The target is a bacterial cytidyltransferase-related enzyme. Its site is mostly helical, mixing hydrophobic and charged side chains beside a short loop, and the binder is a nanobody.

Target sequence: MTTAITFGAFDLLHYGHLRLLARMAEMASHVIVGLATDEVIMACGKAAPFYRFEIRQEMLLHTCYVNQVLRHGSAIDGGGRVKIIQEKIDFVQSHQVNLVVMGSDWRGEYDFLKPYCDVCYLERTPDISTTKIKQQLSGAVMAD

Starting nanobody: EVQLVESGGGLVQAGGSLRLSCVASGIAVSELAMAWYRQPPGNERDWVATIVGSIIAYADSVKGRFTVSRDNAKNTLYLQMNSLEPEDTATYYCWDFFLRIWGQGTLVTVSS

The predicted pose of the binder on its target:
Amino acid sequence: MTTAITFGAFDLLHYGHLRLLARMAEMASHVIVGLATDEVIMACGKAAPFYRFEIRQEMLLHTCYVNQVLRHGSAIDGGGRVKIIQEKIDFVQSHQVNLVVMGSDWRGEYDFLKPYCDVCYLERTPDISTTKIKQQLSGAVMAD
Amino acid sequence: EVQLVESGGGLVQAGGSLRLSCVASGIAVSELAMAWYRQPPGNERDWVATIVGSIIAYADSVKGRFTVSRDNAKNTLYLQMNSLEPEDTATYYCWDFFLRIWGQGTLVTVSS
């Protein structure tokens, strides 16, 4: 059994997300998403996600690509930054992950996991992002 | 307002040693998940070493020659580089994983 993991918010799930997940499913028989909690997303200075964790999890599990979702970042405290990074290592070790897959905009930033497994960066789908979707929807409302 | 400043680079002969420093401001170094990267001339940045809590990891190319450490009192991360070779020539950067910030870098040149 080959296990792969990716990390992210996966908010407003779109075809760019699905293409990444489809690529992971071609590379591994078990696909895990380390899904950032609402709290982790906001602690990084971002706006609250459009969909709450439970909804984002539900949407991912209804794809034909994702076999497992792990709650990533639930233990934020005074050492939250260190614990968030340590949790990625813990997930890779405890779930016997063979491969970490990230989009190319993260290139190099997950290399600290190389002592534990392979790390791969995949080219992102151009012209799609949650931010762009939100902007287009706001523009359409204003046009009315 | 978090800043990372590298220092300690310079010219050294092959087989020599250098100690790089990364001074953090705006946050305690004990709260950071830190790594060292290096960028050889004309190449992409390569991961060198990581220190996260009690976990320390090294790239195979530097294992046994480089040592990372932390001094909380001076709010500083160190990279001790021993048995230097010309292939270690690069600009060295410290990096914080959570904030995704880089320092300005410090140049290390290893001559034969």

Numbering is sequential along each chain, not by an antibody scheme. All structures and outcomes here are computed predictions, not laboratory measurements.

At the start, the nanobody's CDR1 and CDR2 lie against the target helix spanning Arg81 to Ile89, its framework meets target Gly108 and Phe112, and CDR3 reaches both regions. Each trial mutates the reference, the best nanobody so far, and is compared with it.

## Trial 1: Position 98

Phe98 to Gly removes a CDR3 ring that rests on target Cys44, Arg81 and Ile84. The variant is predicted to bind more weakly and is dropped. Glycine only grazes Arg81, probably leaving this largely nonpolar patch uncovered.

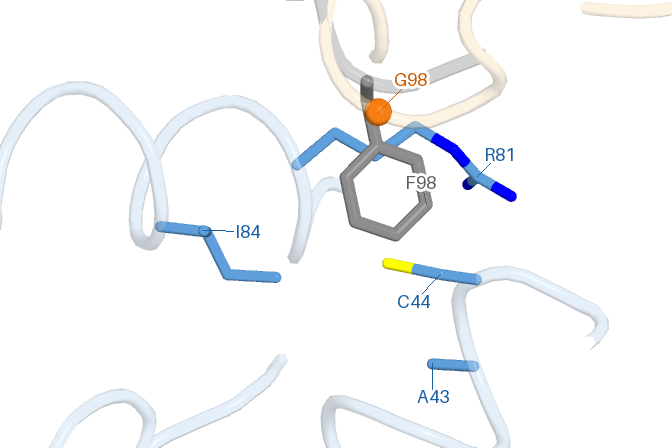
Phe98 to Gly near target Cys44, Arg81 and Ile84, with old side chains gray, new ones orange and target residues blue. These views use one predicted model apiece and draw its polar contacts as dashes; some don't hold up in repeat predictions, and the text doesn't count them.

## Trial 2: Positions 95 and 98

Trp95 to Asn replaces a CDR3 ring lying on target Glu109, alongside Phe98 to Tyr. Predicted binding weakens, so the reference stays. Tyr98 keeps the old contacts and adds target Ile85, but Asn95 hardly reaches Glu109. Despite gains elsewhere, binder Tyr37 loses its hydrogen bond to target Gly108, and binder Arg100 its salt bridge to Glu109. Trp95 may support that corner, though neither mutation is isolated.

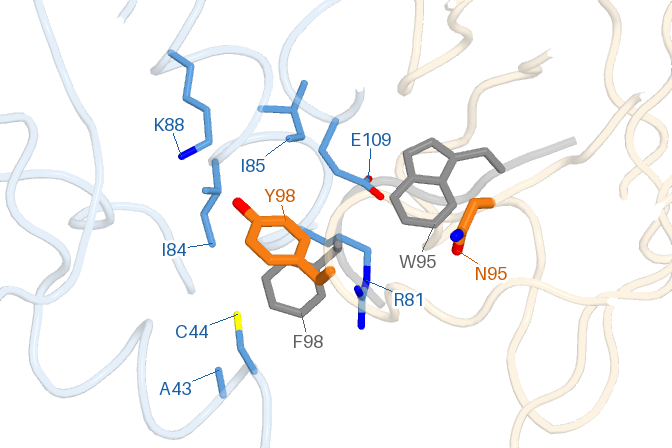
Trp95 to Asn and Phe98 to Tyr, with target Cys44, Arg81, Ile85 and Glu109.

## Trial 3: Position 32

Leu32 to His alters a CDR1 residue that just brushes target Arg81 and Val82. This design is expected to bind more weakly and is set aside. His32 does pack against Arg81, so the contacts do not explain the loss.

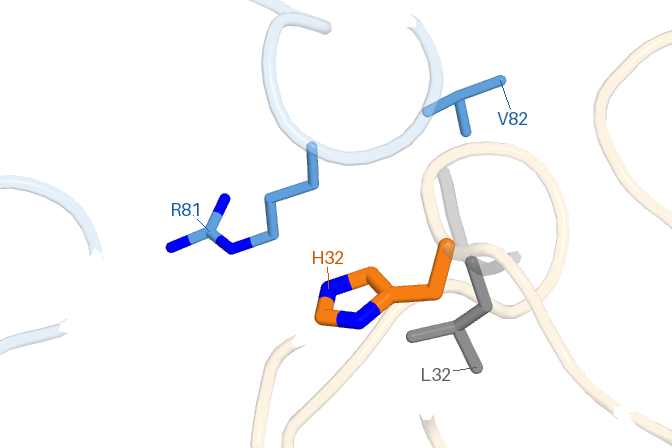
Leu32 to His beside target Arg81 and Val82.

## Trial 4: Positions 33 and 53

Ala33 to Tyr enlarges a CDR1 residue sitting on target Ile85, and Gly53 to Pro changes a CDR2 residue skimming Val82 and Gln86. The pair is predicted to bind far more weakly and is discarded. No reliable pose emerges. Tyrosine may crowd the helix, or proline may distort the loop.

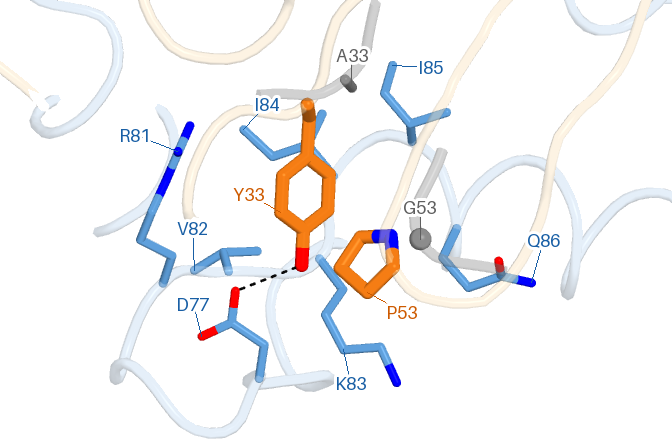
Ala33 to Tyr and Gly53 to Pro, with target Val82, Ile85 and Gln86.

## Trial 5: Positions 50 and 97

Thr50 to Lys in CDR2 accompanies Phe97 to Ser in CDR3. Both old residues touch target Phe112, and Phe97 also covers Ile85. Modelled binding is much weaker, and the reference stands. The complex has no dependable pose; a buried charge and a lost ring could each spoil this hydrophobic patch.

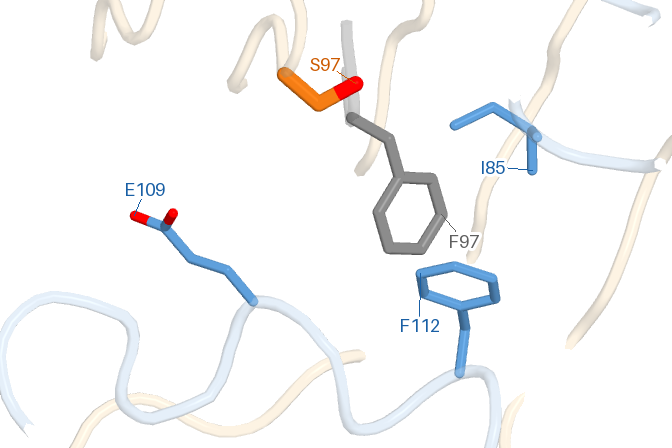
Phe97 to Ser near target Ile85, Glu109 and Phe112.

## Trial 6: Positions 52 and 98

Val52 to Leu comes with Phe98 to Trp. In CDR2, Val52 packs against target Val82, Ile85 and Gln86, and makes a backbone hydrogen bond with Gln86; Phe98 covers Cys44, Arg81 and Ile84. The result is predicted to bind more tightly and becomes the reference. Both positions keep their partners, and Trp98 adds target Ala43. Fuller hydrophobic packing is plausible, but the credit cannot be divided.

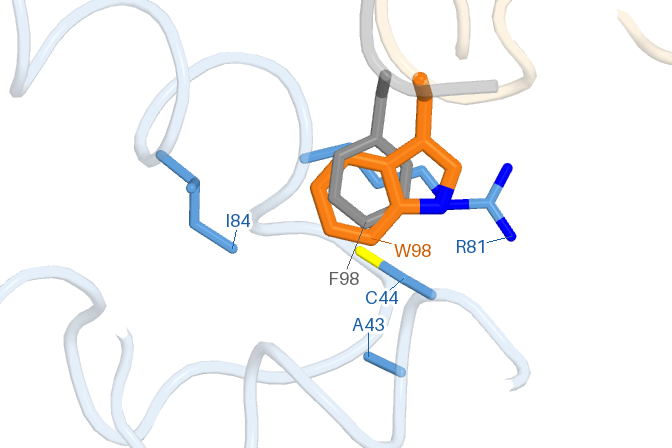
Phe98 to Trp against target Ala43, Cys44, Arg81 and Ile84.

## Trial 7: Position 57

Ala57 to Val enlarges a CDR2 residue that scarcely reaches target Pro115. Tighter binding is predicted, and Val57 is carried forward. It now packs on Pro115, while binder Phe97 gains target Lys88 and Tyr110. The added methyl groups probably fill a gap at the interface edge.

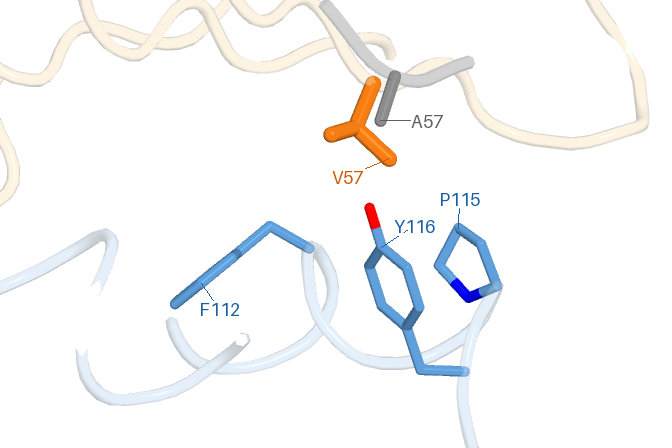
Ala57 to Val near target Phe112, Pro115 and Tyr116.

## Trial 8: Positions 52 and 100

Leu52 to Ile changes a residue on target Ile85 and Gln86. Arg100 to Gln replaces a CDR3 residue that packs on target Trp106, forms a salt bridge with Glu109 and hydrogen-bonds to the Asp105 backbone. The variant is predicted to bind more weakly, and neither mutation is kept. Ile52 gains contacts, including Phe112. Gln100 retains Trp106 but offers Glu109 only a hydrogen bond, making the lost charge a likely cost.

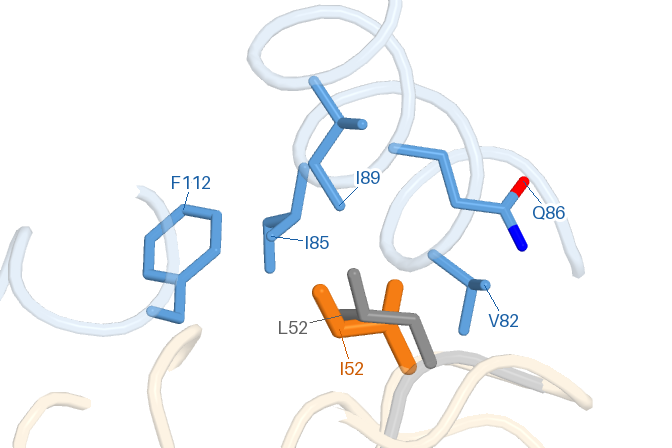
Leu52 to Ile among target Val82, Ile85, Gln86 and Phe112.

## Trial 9: Positions 50 and 98

Thr50 to Trp adds bulk at target Phe112, while Trp98 to Val shrinks the residue spanning Ala43, Cys44, Arg81, Ile84 and Ile85. Predicted binding is far weaker, so both are dropped. Val98 holds only Cys44 and Arg81. Trp50 reaches target Ile89, but binder Trp47 loses Phe112. One patch may be underfilled and the other crowded.

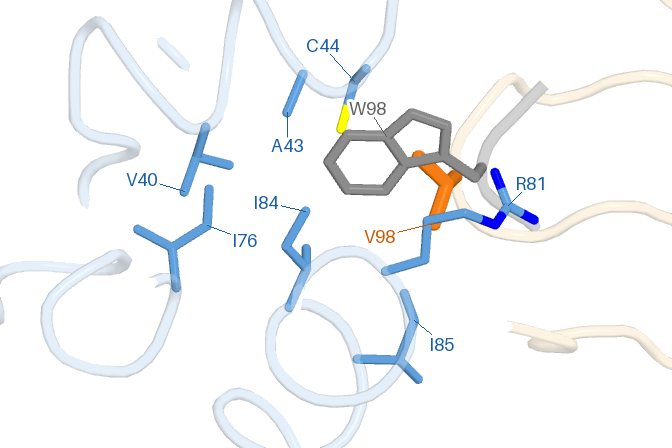
Trp98 to Val with target Ala43, Cys44, Arg81, Ile84 and Ile85.

## Trial 10: Positions 52 and 53

Leu52 to Phe and Gly53 to Arg enlarge neighbours, the first on target Ile85 and Gln86, the second just grazing Val82. They are expected to bind much more weakly, leaving the reference unchanged. No trustworthy pose is found, perhaps because the loop cannot fit this bulk against the helix.

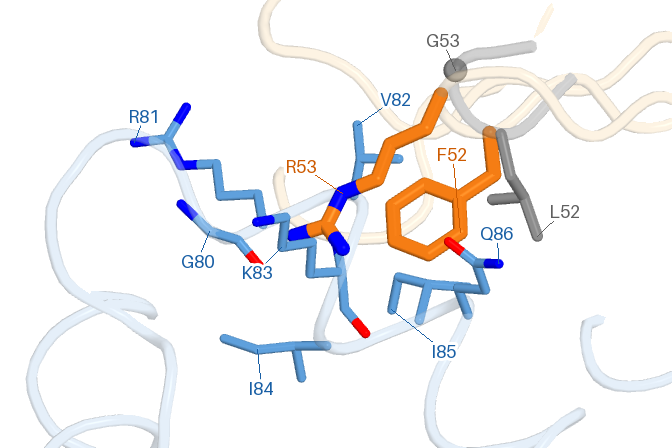
Leu52 to Phe and Gly53 to Arg, laid onto the earlier design's pose beside target Val82, Ile85 and Gln86.

## Trial 11: Positions 52 and 97

Leu52 to Met, at target Ile85 and Gln86, is paired with Phe97 to Ile, replacing a ring that touches Ile85, Lys88, Tyr110 and Phe112. Predicted binding is essentially unchanged, and the reference stays. Ile97 keeps only Ile85, while Met52 holds Gln86 and reaches Ile89 and Phe112. Methionine may cover some of what the ring vacates.

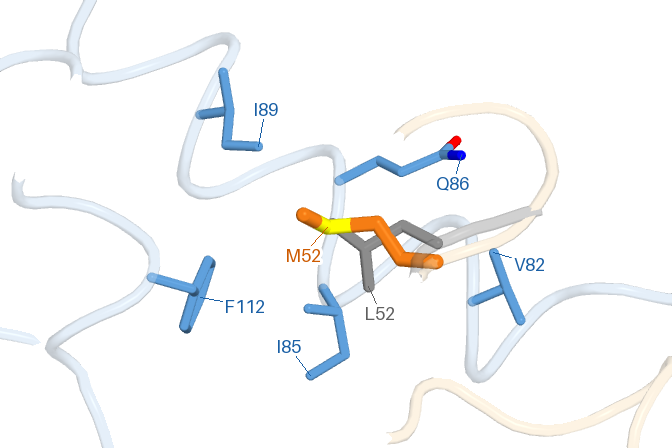
Leu52 to Met with target Gln86, Ile89 and Phe112.

## Trial 12: Position 52

Leu52 to Phe now comes alone, replacing the leucine on target Ile85 and Gln86. It is predicted to bind more weakly and is not retained. Phe52 adds target Ile89, but binder Ile55 loses Gln86, and binder Phe97 loses Lys88 and Tyr110. The rigid ring may displace nearby packing. The milder loss suggests that Arg53 contributes in trial 10.

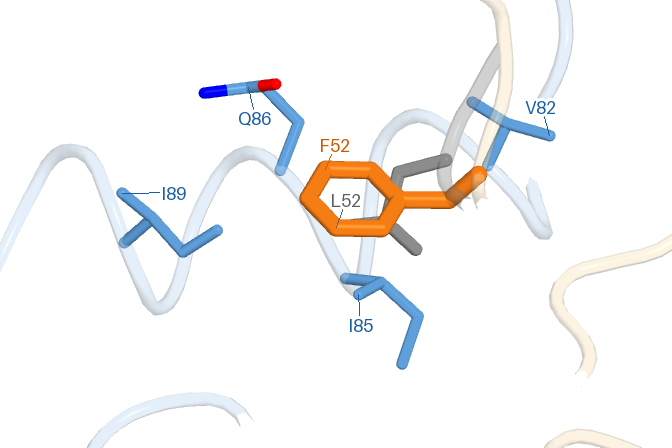
Leu52 to Phe against target Ile85, Gln86 and Ile89.

## Trial 13: Position 100

Arg100 to Glu reverses the charge facing target Asp105, Trp106 and Glu109. Modelled binding becomes far weaker, so arginine stays. Glu100 loses arginine's interactions and sits near the equally negative Glu109, while binder Phe97 slips off Lys88 and Tyr110. Repulsion probably compounds the missing salt bridge.

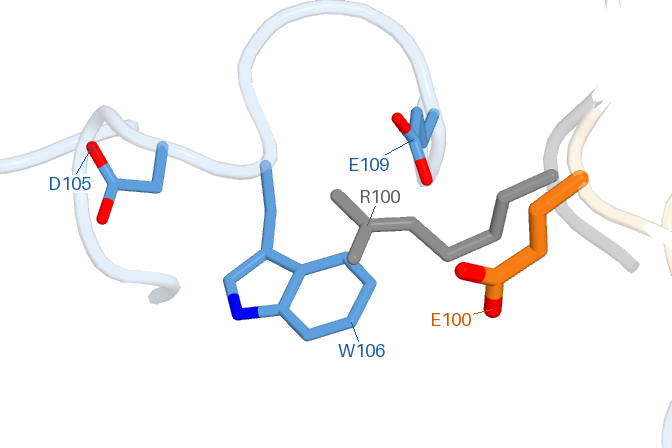
Arg100 to Glu near target Asp105, Trp106 and Glu109.

## Trial 14: Positions 57 and 100

Val57 to Ile extends the residue on target Pro115, and Arg100 to Val shortens the one at Asp105, Trp106 and Glu109. This combination is predicted to bind more weakly and is dropped. Ile57 still meets Pro115, but Val100 hardly touches Glu109, and binder Ile55 and Phe97 shed contacts. Losing arginine's reach and charge seems the likelier cause.

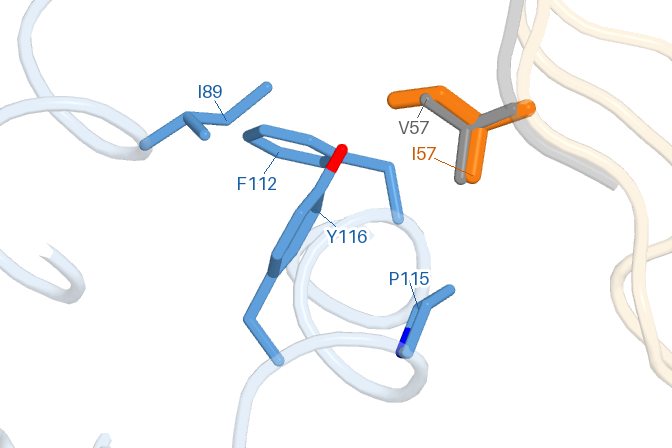
Val57 to Ile with target Phe112, Pro115 and Tyr116.

## Trial 15: Positions 52 and 57

Leu52 to Ser puts a small polar residue at target Ile85 and Gln86, and Val57 to Phe puts a ring at Pro115. Much weaker binding is predicted, and the reference holds. Without a credible pose, lost packing at 52 and crowding at 57 both remain possible.

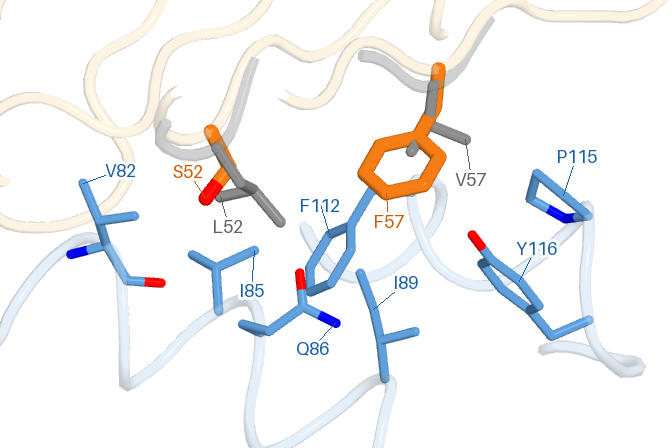
Leu52 to Ser and Val57 to Phe, with target Ile85, Gln86 and Pro115.

## Trial 16: Positions 98 and 100

Trp98 to Tyr changes the ring over target Ala43, Cys44, Arg81, Ile84 and Ile85, while Arg100 to Leu removes the partner of Asp105, Trp106 and Glu109. The design is expected to bind far more weakly and is discarded. Its pose is unresolved. Weakening both CDR3 contacts together may explain the size of the loss.

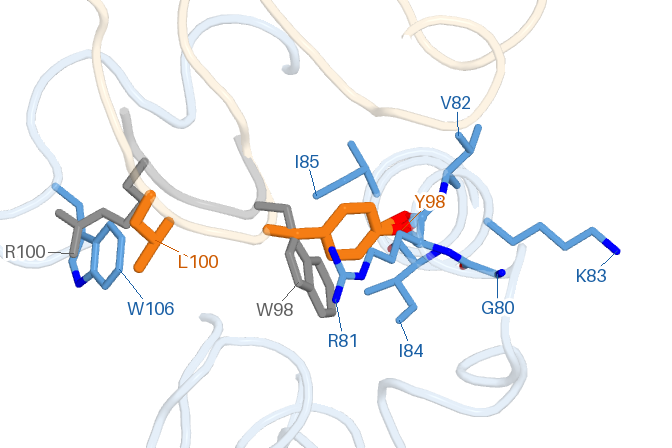
Trp98 to Tyr and Arg100 to Leu, with target Arg81, Ile84 and Trp106.

## Trial 17: Positions 34 and 97

Met34 to Gly changes a CDR1 residue with no consistent target contact, and Phe97 to His swaps the ring on target Ile85, Lys88, Tyr110 and Phe112. The variant is predicted to bind more tightly and becomes the reference. His97 keeps Ile85 and Phe112 and hydrogen-bonds to the Glu109 backbone, although binder Arg100 loses its bond to Asp105. A polar ring may suit this boundary between hydrophobic surface and backbone. Gly34 makes no steady contact, but could act indirectly.

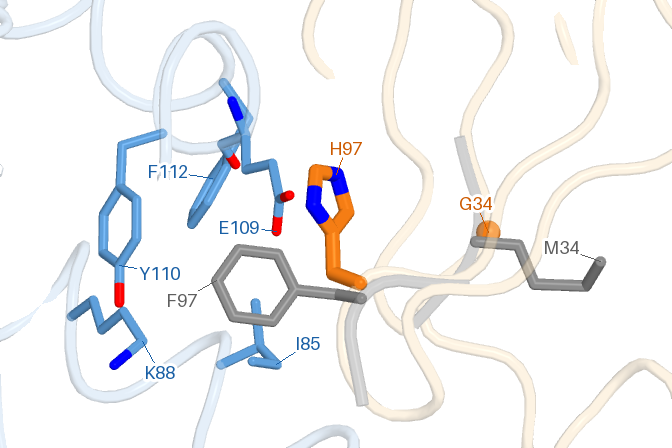
Phe97 to His and Met34 to Gly, with target Ile85, Glu109 and Phe112.

## What the target wants

The best design comes from trial 17 and carries Met34 to Gly, Val52 to Leu, Ala57 to Val, Phe97 to His and Phe98 to Trp. It is predicted to bind far more tightly than the start, with a confidently modelled interface.

Final nanobody: EVQLVESGGGLVQAGGSLRLSCVASGIAVSELAGAWYRQPPGNERDWVATILGSIIVYADSVKGRFTVSRDNAKNTLYLQMNSLEPEDTATYYCWDHWLRIWGQGTLVTVSS

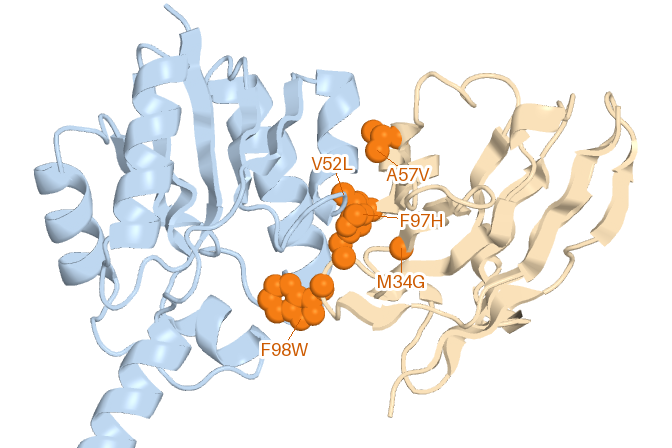
The final complex, target pale blue and nanobody pale orange, with side chains that differ from the start as orange spheres.

The predictions favor a large aromatic at binder position 98, where tryptophan covers target Val40, Ala43, Cys44, Arg81 and Ile84. At 100 they favor arginine, packed on target Trp106 and paired with Glu109. Position 52 suits a medium aliphatic such as leucine against target Val82, Ile85, Gln86 and Phe112. Position 57 suits valine, near target Pro115 and finally resting on Tyr116. At 97, histidine combines packing with a hydrogen bond, though it is only tested alongside Gly34. Binder Tyr37, Trp47 and Trp95 complete the interface along target Gly108 to Pro115.

The predictions argue against small residues at 98, phenylalanine at 52, histidine at 32 and especially negative charge at 100. Enlarging Ala33, Thr50 or Gly53 also looks risky, although that evidence comes only from paired mutations.